# An Arginine Among Aspartates: Helical Recognition of a DUF177 Domain

The most distinctive feature of this site is an arginine on a target helix, a basic residue in a neighborhood rich in aspartates. Beside it lie greasy side chains, so a binder must satisfy charge and cover carbon within a small area. The target is a DUF177 domain-containing protein from Vagococcus, and the binder is an 80-residue helical miniprotein.

Target sequence: MEQVFIVLQYRIADKKVTTFINYFDERRIFQYDDYFLLDQARIKRLFLNNVAHLASEVTLSPDFLTEEGAEVVAMTIDGDFILANDHQTFVIPKSFMTADIEVFPQAVIDFFVAYEEQTLVSHTLPTYQPHESLVNEAEELPDLDISPVTEEPKKGFLARFFK

Starting binder, the first parent sequence: SLRIDLRQLIPELAREMREPIFENPRVTDIFKEMRETADENPDEEKILELIDRLDENRGGVPEEVFEEYKERVREIFRSN

Folding the sequences together gives this model.
Amino acid sequence: MEQVFIVLQYRIADKKVTTFINYFDERRIFQYDDYFLLDQARIKRLFLNNVAHLASEVTLSPDFLTEEGAEVVAMTIDGDFILANDHQTFVIPKSFMTADIEVFPQAVIDFFVAYEEQTLVSHTLPTYQPHESLVNEAEELPDLDISPVTEEPKKGFLARFFK
Amino acid sequence: SLRIDLRQLIPELAREMREPIFENPRVTDIFKEMRETADENPDEEKILELIDRLDENRGGVPEEVFEEYKERVREIFRSN
């Protein structure tokens, strides 16, 4: 079993949200635990598109990022979003209902450490499953300490999936 | 075990469907239902049905992917 964030917390320069985002972007790591998507630029675009159409007092404010000083960090394959500022991490359910938003008083690295340690209490996220490894790049399956490689295999069968 | 094998397979299929996940909100709905089924009450027919629904929303993902994953699901249930 690989403990990604339990190790990473000692390698990251600080606990700022931008440090977290840049760490994964620079290394082209776009997925964690096969459950979290980390392609921040695409996820942010999707998040902003989704909230732009909200116009209700019971759903997330379109200005939430500015109001909380937060960044979009991740999304799950279930469609939930993870946002954070330097001191808090937010779990935004796909419904965008403010009543269902979960706020954790932790920097995002500490949030993911708690998830991996199975000490995170969330009604939206599943319990961490200490199986299958992290997929670090779209074209390859590297570990956390790899150098980035920019090779894009096109249209493939599952065969490229096992390279 | 059955739950462990399904929990490993479902995210692998999600990797194949990365582009549809970003483009089509129905795809994430289907993955959520599949994960919940695998966690709460694994049901071969239900999971195969959900893979068929992913196929209907496959975008540019090659069609043969879904038959391969359905066969892997059948093998998982047969082996457990």

The structures and the shifts in binding described here were all computed by structure prediction; none was measured at the bench.

The arginine is the target's R42. In the starting model, binder helix 1 approached it with E19, which formed a salt bridge to it, and F22, which lay against L37, R42 and I43. Further along that helix, R15 paired with the target's D34 and R18 with D39. Binder helix 2 supplied T28, D29 and R35 to a second patch around the target's I77, D78 and K94.

## 1. Positions 18, 22 and 35

In the variant with R to D at position 18, F to W at position 22 and R to Q at position 35, the bond with the target was predicted to be far weaker than in the parent sequence. R18 had formed a salt bridge with the target's D39, F22 had covered L37, R42 and I43, and R35 had paired with D78 while resting on Y35 and P126. The model could not place the variant reliably, so no new contacts can be read. The D mutation probably hurt by setting a negative charge near D39, but the three changes cannot be separated. The parent sequence stayed in use.

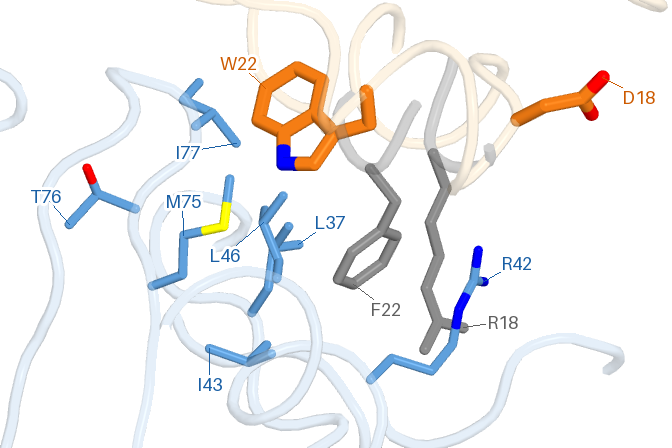
R18D and F22W laid onto the earlier pose near target residues L37, R42, I43 and L46, with the old side chains gray, the new ones orange and the target's residues blue. In every panel, a dashed line is a polar contact in that particular model; only those that persist from model to model count as bonds in the text.

## 2. Position 22

Next came F to E at position 22, alone; binding to the target dropped sharply, per the model. The phenylalanine, on helix 1, had packed against the target's L37, R42 and I43. With glutamate there, the prediction no longer settled on a trustworthy arrangement. A negative charge might have suited R42, but it was probably a poor exchange for an aromatic ring against L37 and I43. The parent sequence was kept.

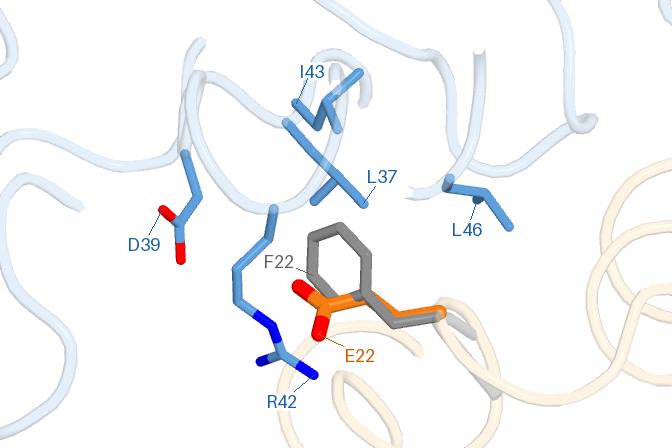
F22E laid onto the earlier pose, with target residues L37, D39, R42, I43 and L46.

## 3. Position 19

The variant with E to R at position 19 was built from the same parent sequence. Toward the target, it was predicted to be the weaker binder, by a plain margin. E19 had held a salt bridge with the target's R42. The mutation replaced that attraction with two positive charges facing each other, which likely explains the loss, though the model gave no dependable view of the new side chain. The parent sequence was unchanged.

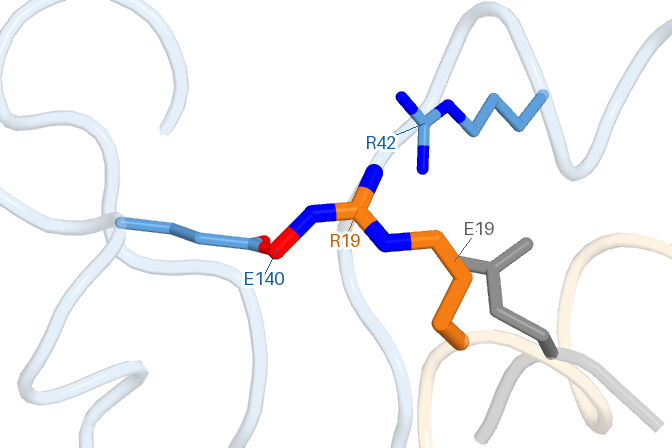
E19R near target residues R42 and E140.

## 4. Positions 18 and 19

It was R to F at position 18 together with E to L at position 19 that was evaluated, and the resulting binder was predicted to be a much looser one than the parent sequence. Both original residues were charged, R18 pairing with the target's D39 and E19 with R42. Neither replacement can form a salt bridge, so the loss of both pairings is a reasonable inference for the decline. How much each mutation contributed is unknown, and the variant's pose was too uncertain to help. It was not carried forward.

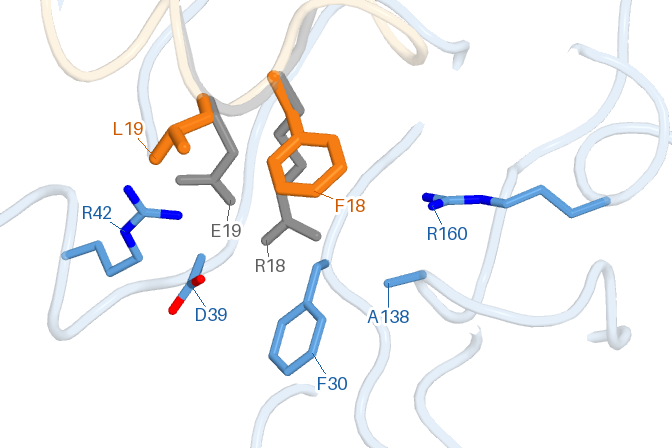
R18F and E19L laid onto the earlier pose, with target residues F30, D39, R42, A138 and R160.

## 5. Position 28

In the variant with T to Y at position 28, the bond with the target was predicted to be far weaker than in the parent sequence. T28, on helix 2, had sat against the target's I77, D78 and G79 and hydrogen-bonded to K94. Tyrosine is much larger, and there may be no room for it in a place that threonine filled closely. No reliable placement emerged for the variant, and the parent sequence remained.

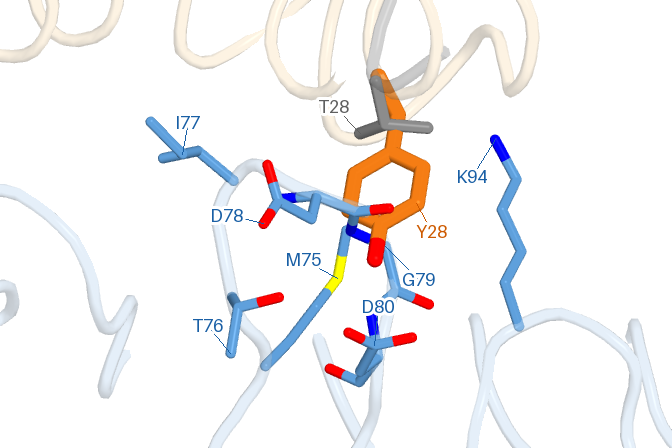
T28Y laid onto the earlier pose, with target residues I77, D78, G79 and K94 among those drawn.

## 6. Position 15

The next mutation was R to V at position 15; binding to the target fell steeply, per the model. R15 had formed a salt bridge with the target's D34 and rested on V135. Valine is short and uncharged, so it could not have kept the pairing with D34, the likeliest reason for the fall. The complex was again poorly defined, and the parent sequence was retained.

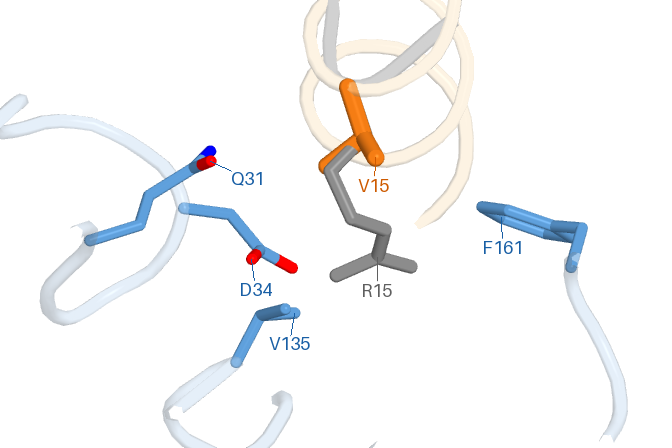
R15V laid onto the earlier pose, with target residues Q31, D34, V135 and F161.

## 7. Positions 11 and 16

The variant with P to Q at position 11 and E to I at position 16 was built from the parent sequence. Toward the target, it was predicted to be the stronger binder. P11 had only packed against the target's D34. Q11 kept that contact, and its side chain added hydrogen bonds to the backbone of D33 and to H131. Position 16 had no steady contact with the target before or after. The polar reach of glutamine is thus the more visible explanation, but the two mutations were never tested apart. Both were carried forward in the new parent sequence.

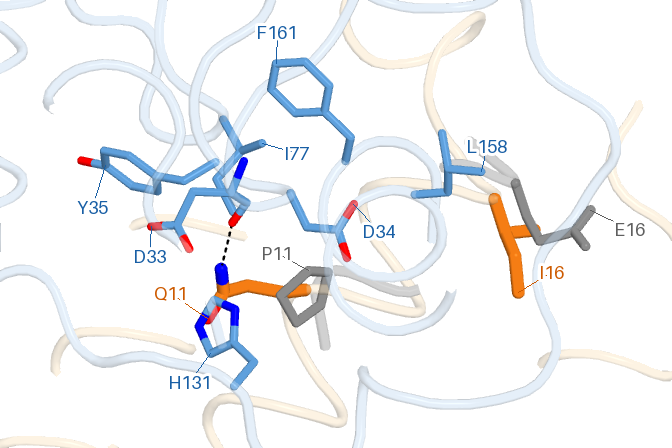
P11Q and E16I, with target residues D33, D34 and H131 among those drawn.

## 8. Position 18

It was R to Y at position 18 that was evaluated, and the resulting binder was predicted to be a tighter one than the parent sequence. R18 had paired with the target's D39 but also brought its positive charge close to R42. Y18 kept a polar link to D39, now a hydrogen bond, and laid its ring against Q31 and L37. The gain probably reflects added packing without the like charge beside R42. This variant became the parent sequence.

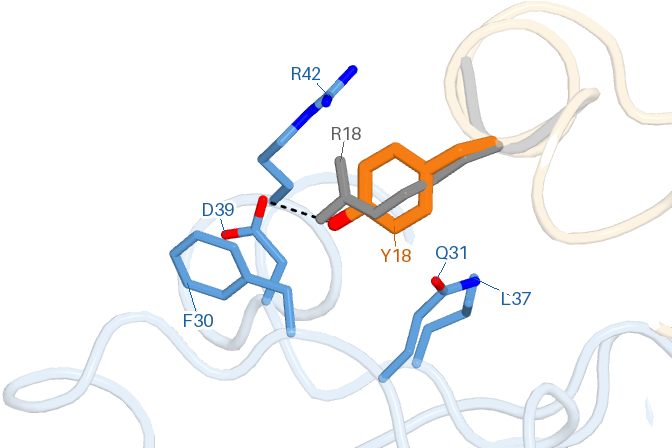
R18Y, with target residues F30, Q31, L37, D39 and R42.

## 9. Positions 18, 21 and 35

In the variant with Y to N at position 18, I to L at position 21 and R to F at position 35, the bond with the target was predicted to be far weaker than in the parent sequence. Y18 had contacted the target's Q31, L37 and D39; I21 had packed on I77; R35 had held its salt bridge with D78 and lain against P126. Asparagine lacks an aromatic ring and phenylalanine lacks a charge, so two kinds of contact were probably lost at once. The blame cannot be divided, and the model offered no firm pose. The parent sequence stood.

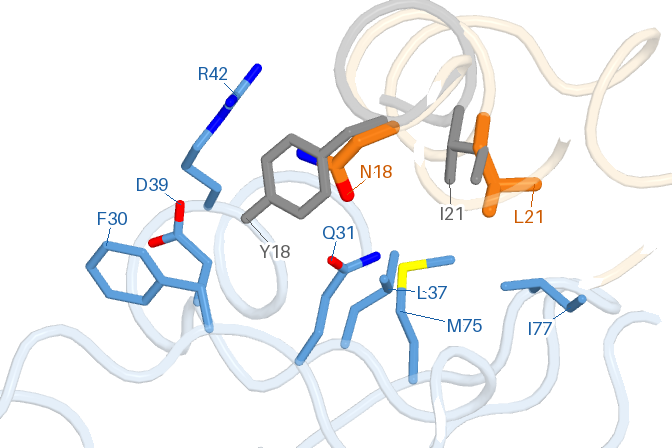
Y18N and I21L laid onto the earlier pose, with target residues Q31, L37, D39 and I77 among those drawn.

## 10. Positions 10, 15 and 18

Three mutations came together: I to L at position 10, R to W at position 15 and Y to K at position 18. Binding to the target dropped heavily, per the model. I10 had made only slight contact with the target's I77. R15 had paired with D34 and packed on F157, while Y18 had bridged Q31, L37 and D39. Tryptophan cannot replace the charge facing D34, a likely part of the loss, but the shares remain unknown. With no well-defined complex to examine, the parent sequence was kept.

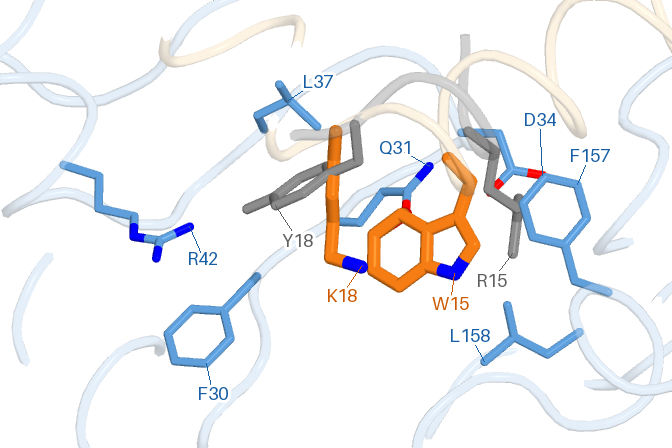
R15W and Y18K, with target residues Q31, D34, L37, R42 and F157 among those drawn.

## 11. Positions 18, 22 and 28

The variant with Y to F at position 18, F to L at position 22 and T to F at position 28 was built from the parent sequence. Toward the target, it was predicted to be much the weaker binder. Y18 had hydrogen-bonded to the target's D39, F22 had packed on L37, R42 and I43, and T28 had hydrogen-bonded to K94. Phenylalanine can supply neither of those hydrogen bonds, which may account for some of the damage; the combination hides the rest. No clear binding mode was predicted, and the variant was set aside.

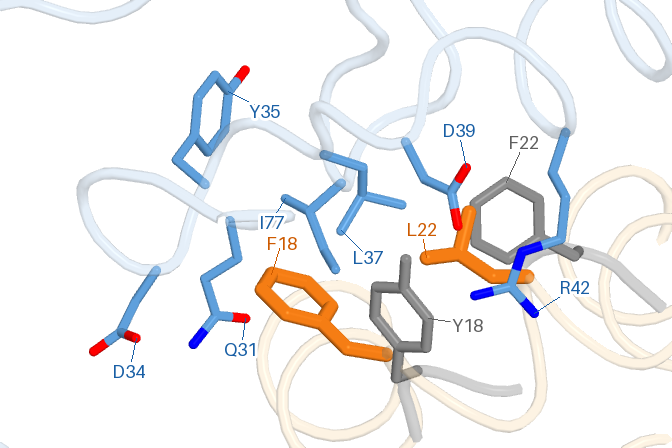
Y18F and F22L, with target residues Q31, L37, D39 and R42 among those drawn.

## 12. Positions 4, 8 and 55

It was I to V at position 4, Q to R at position 8 and D to L at position 55 that were evaluated together, and the resulting binder was predicted to be a tighter one than the parent sequence. Q8 had made no steady contact; R8 hydrogen-bonded to the target's S133. V4 stayed only loosely near Q129 and H131, much as I4 had been near Q129, and position 55, on helix 3, touched nothing steadily in either version. The new bond from R8 is a plausible source of the gain, but the binder also shifted on the target and no mutation was isolated. All three entered the new parent sequence.

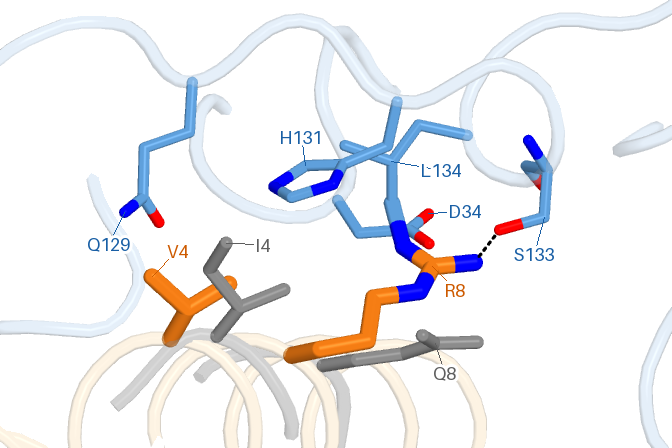
Q8R and I4V, with target residues D34, Q129, H131, S133 and L134.

## 13. Position 7

In the variant with R to L at position 7, the bond with the target was predicted to be weaker than in the parent sequence, by a plain margin. The side chain of R7 had hydrogen-bonded to the backbone of the target's T127 and packed on Q129. L7 grazed only Q129. The binder shifted, and R35 gained contact with Y35 and I77, yet this did not make up the difference. Leucine's inability to form the hydrogen bond is the likely reason. The parent sequence was retained.

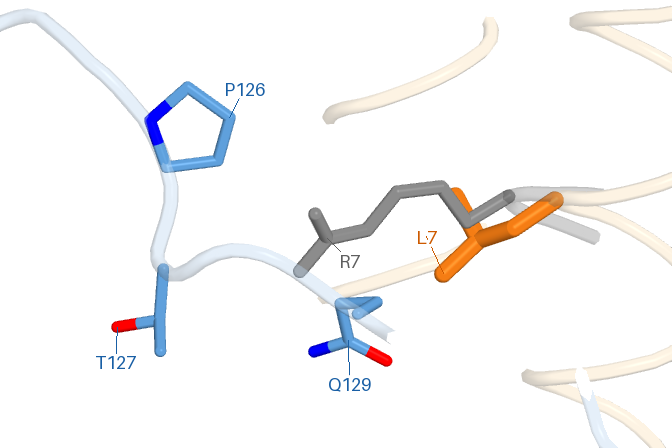
R7L, with target residues P126, T127 and Q129.

## 14. Position 31

Next was F to R at position 31; binding to the target fell drastically, per the model. F31, on helix 2, had made only faint contact with the target's I77 and D78. Contacts that slight do not explain so large a loss, and the uncertain pose of the variant adds no clue. The parent sequence stayed as it was.

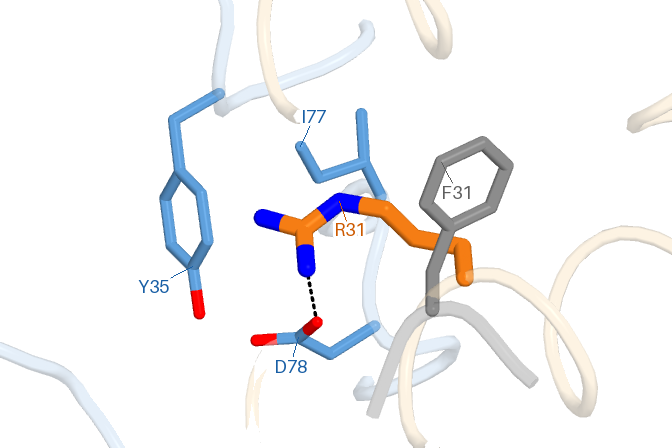
F31R, with target residues Y35, I77 and D78.

## 15. Position 35

The variant with R to G at position 35 was built from the parent sequence. Toward the target, it was predicted to be by far the weaker binder. R35 had formed a salt bridge with the target's D78 and packed on D78 and P126. Glycine has no side chain with which to do either, which probably explains the collapse in predicted binding. The model found no convincing placement, and the parent sequence was unchanged.

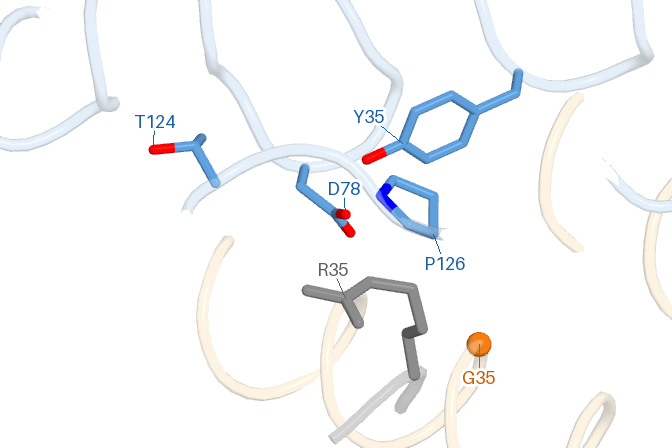
R35G, with target residues Y35, D78, T124 and P126.

## The resulting design

The strongest predicted binder was the parent sequence that emerged from the variant at positions 4, 8 and 55. It also carries Q11, I16 and Y18, and its predicted binding is far stronger than that of the starting design.

Final binder: SLRVDLRRLIQELARIMYEPIFENPRVTDIFKEMRETADENPDEEKILELIDRLLENRGGVPEEVFEEYKERVREIFRSN

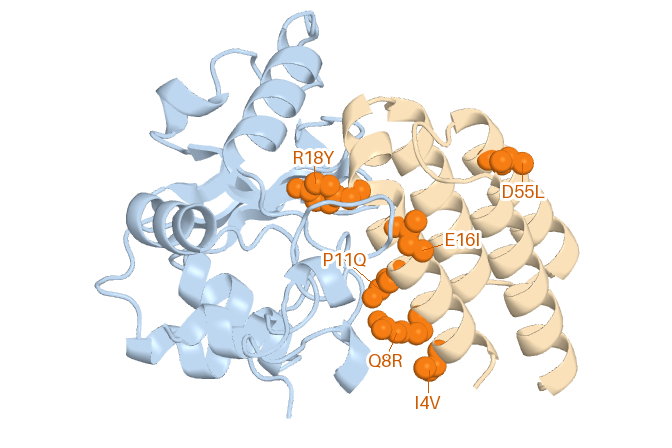
The whole final complex, with the target pale blue, the binder pale orange and the side chains that differ from the start shown as orange spheres.

## What this target wants from a binder

The predictions favor a binder that answers the target's charges in kind. An acid at position 19 suits R42, and arginines at positions 15 and 35 suit D34 and D78; single mutations that removed or reversed these charges were all predicted to weaken binding. Arginine at position 7, which reaches the backbone of T127, is favored over leucine.

Between the charges, the predictions favor a close fit. Position 22 calls for an aromatic ring against L37 and I43, and glutamate there was strongly disfavored; tryptophan and leucine failed only in company, so they remain unresolved. Position 28 favors a small side chain that can hydrogen-bond to K94, and tyrosine appears too large. Position 18 favors tyrosine, which combines a ring for L37 with a polar link to D39. Asparagine, lysine and phenylalanine fared badly there, but always alongside other mutations.

Polar side chains at the edge also look useful: glutamine at position 11 near D33, and arginine at position 8 near S133, though each arrived with other changes. Phenylalanine at position 31 is best left alone, for reasons the contacts do not reveal. Above all, the predictions advise against placing like charges together, burying a charge against the greasy patch, or trading a paired arginine for a side chain that cannot pair.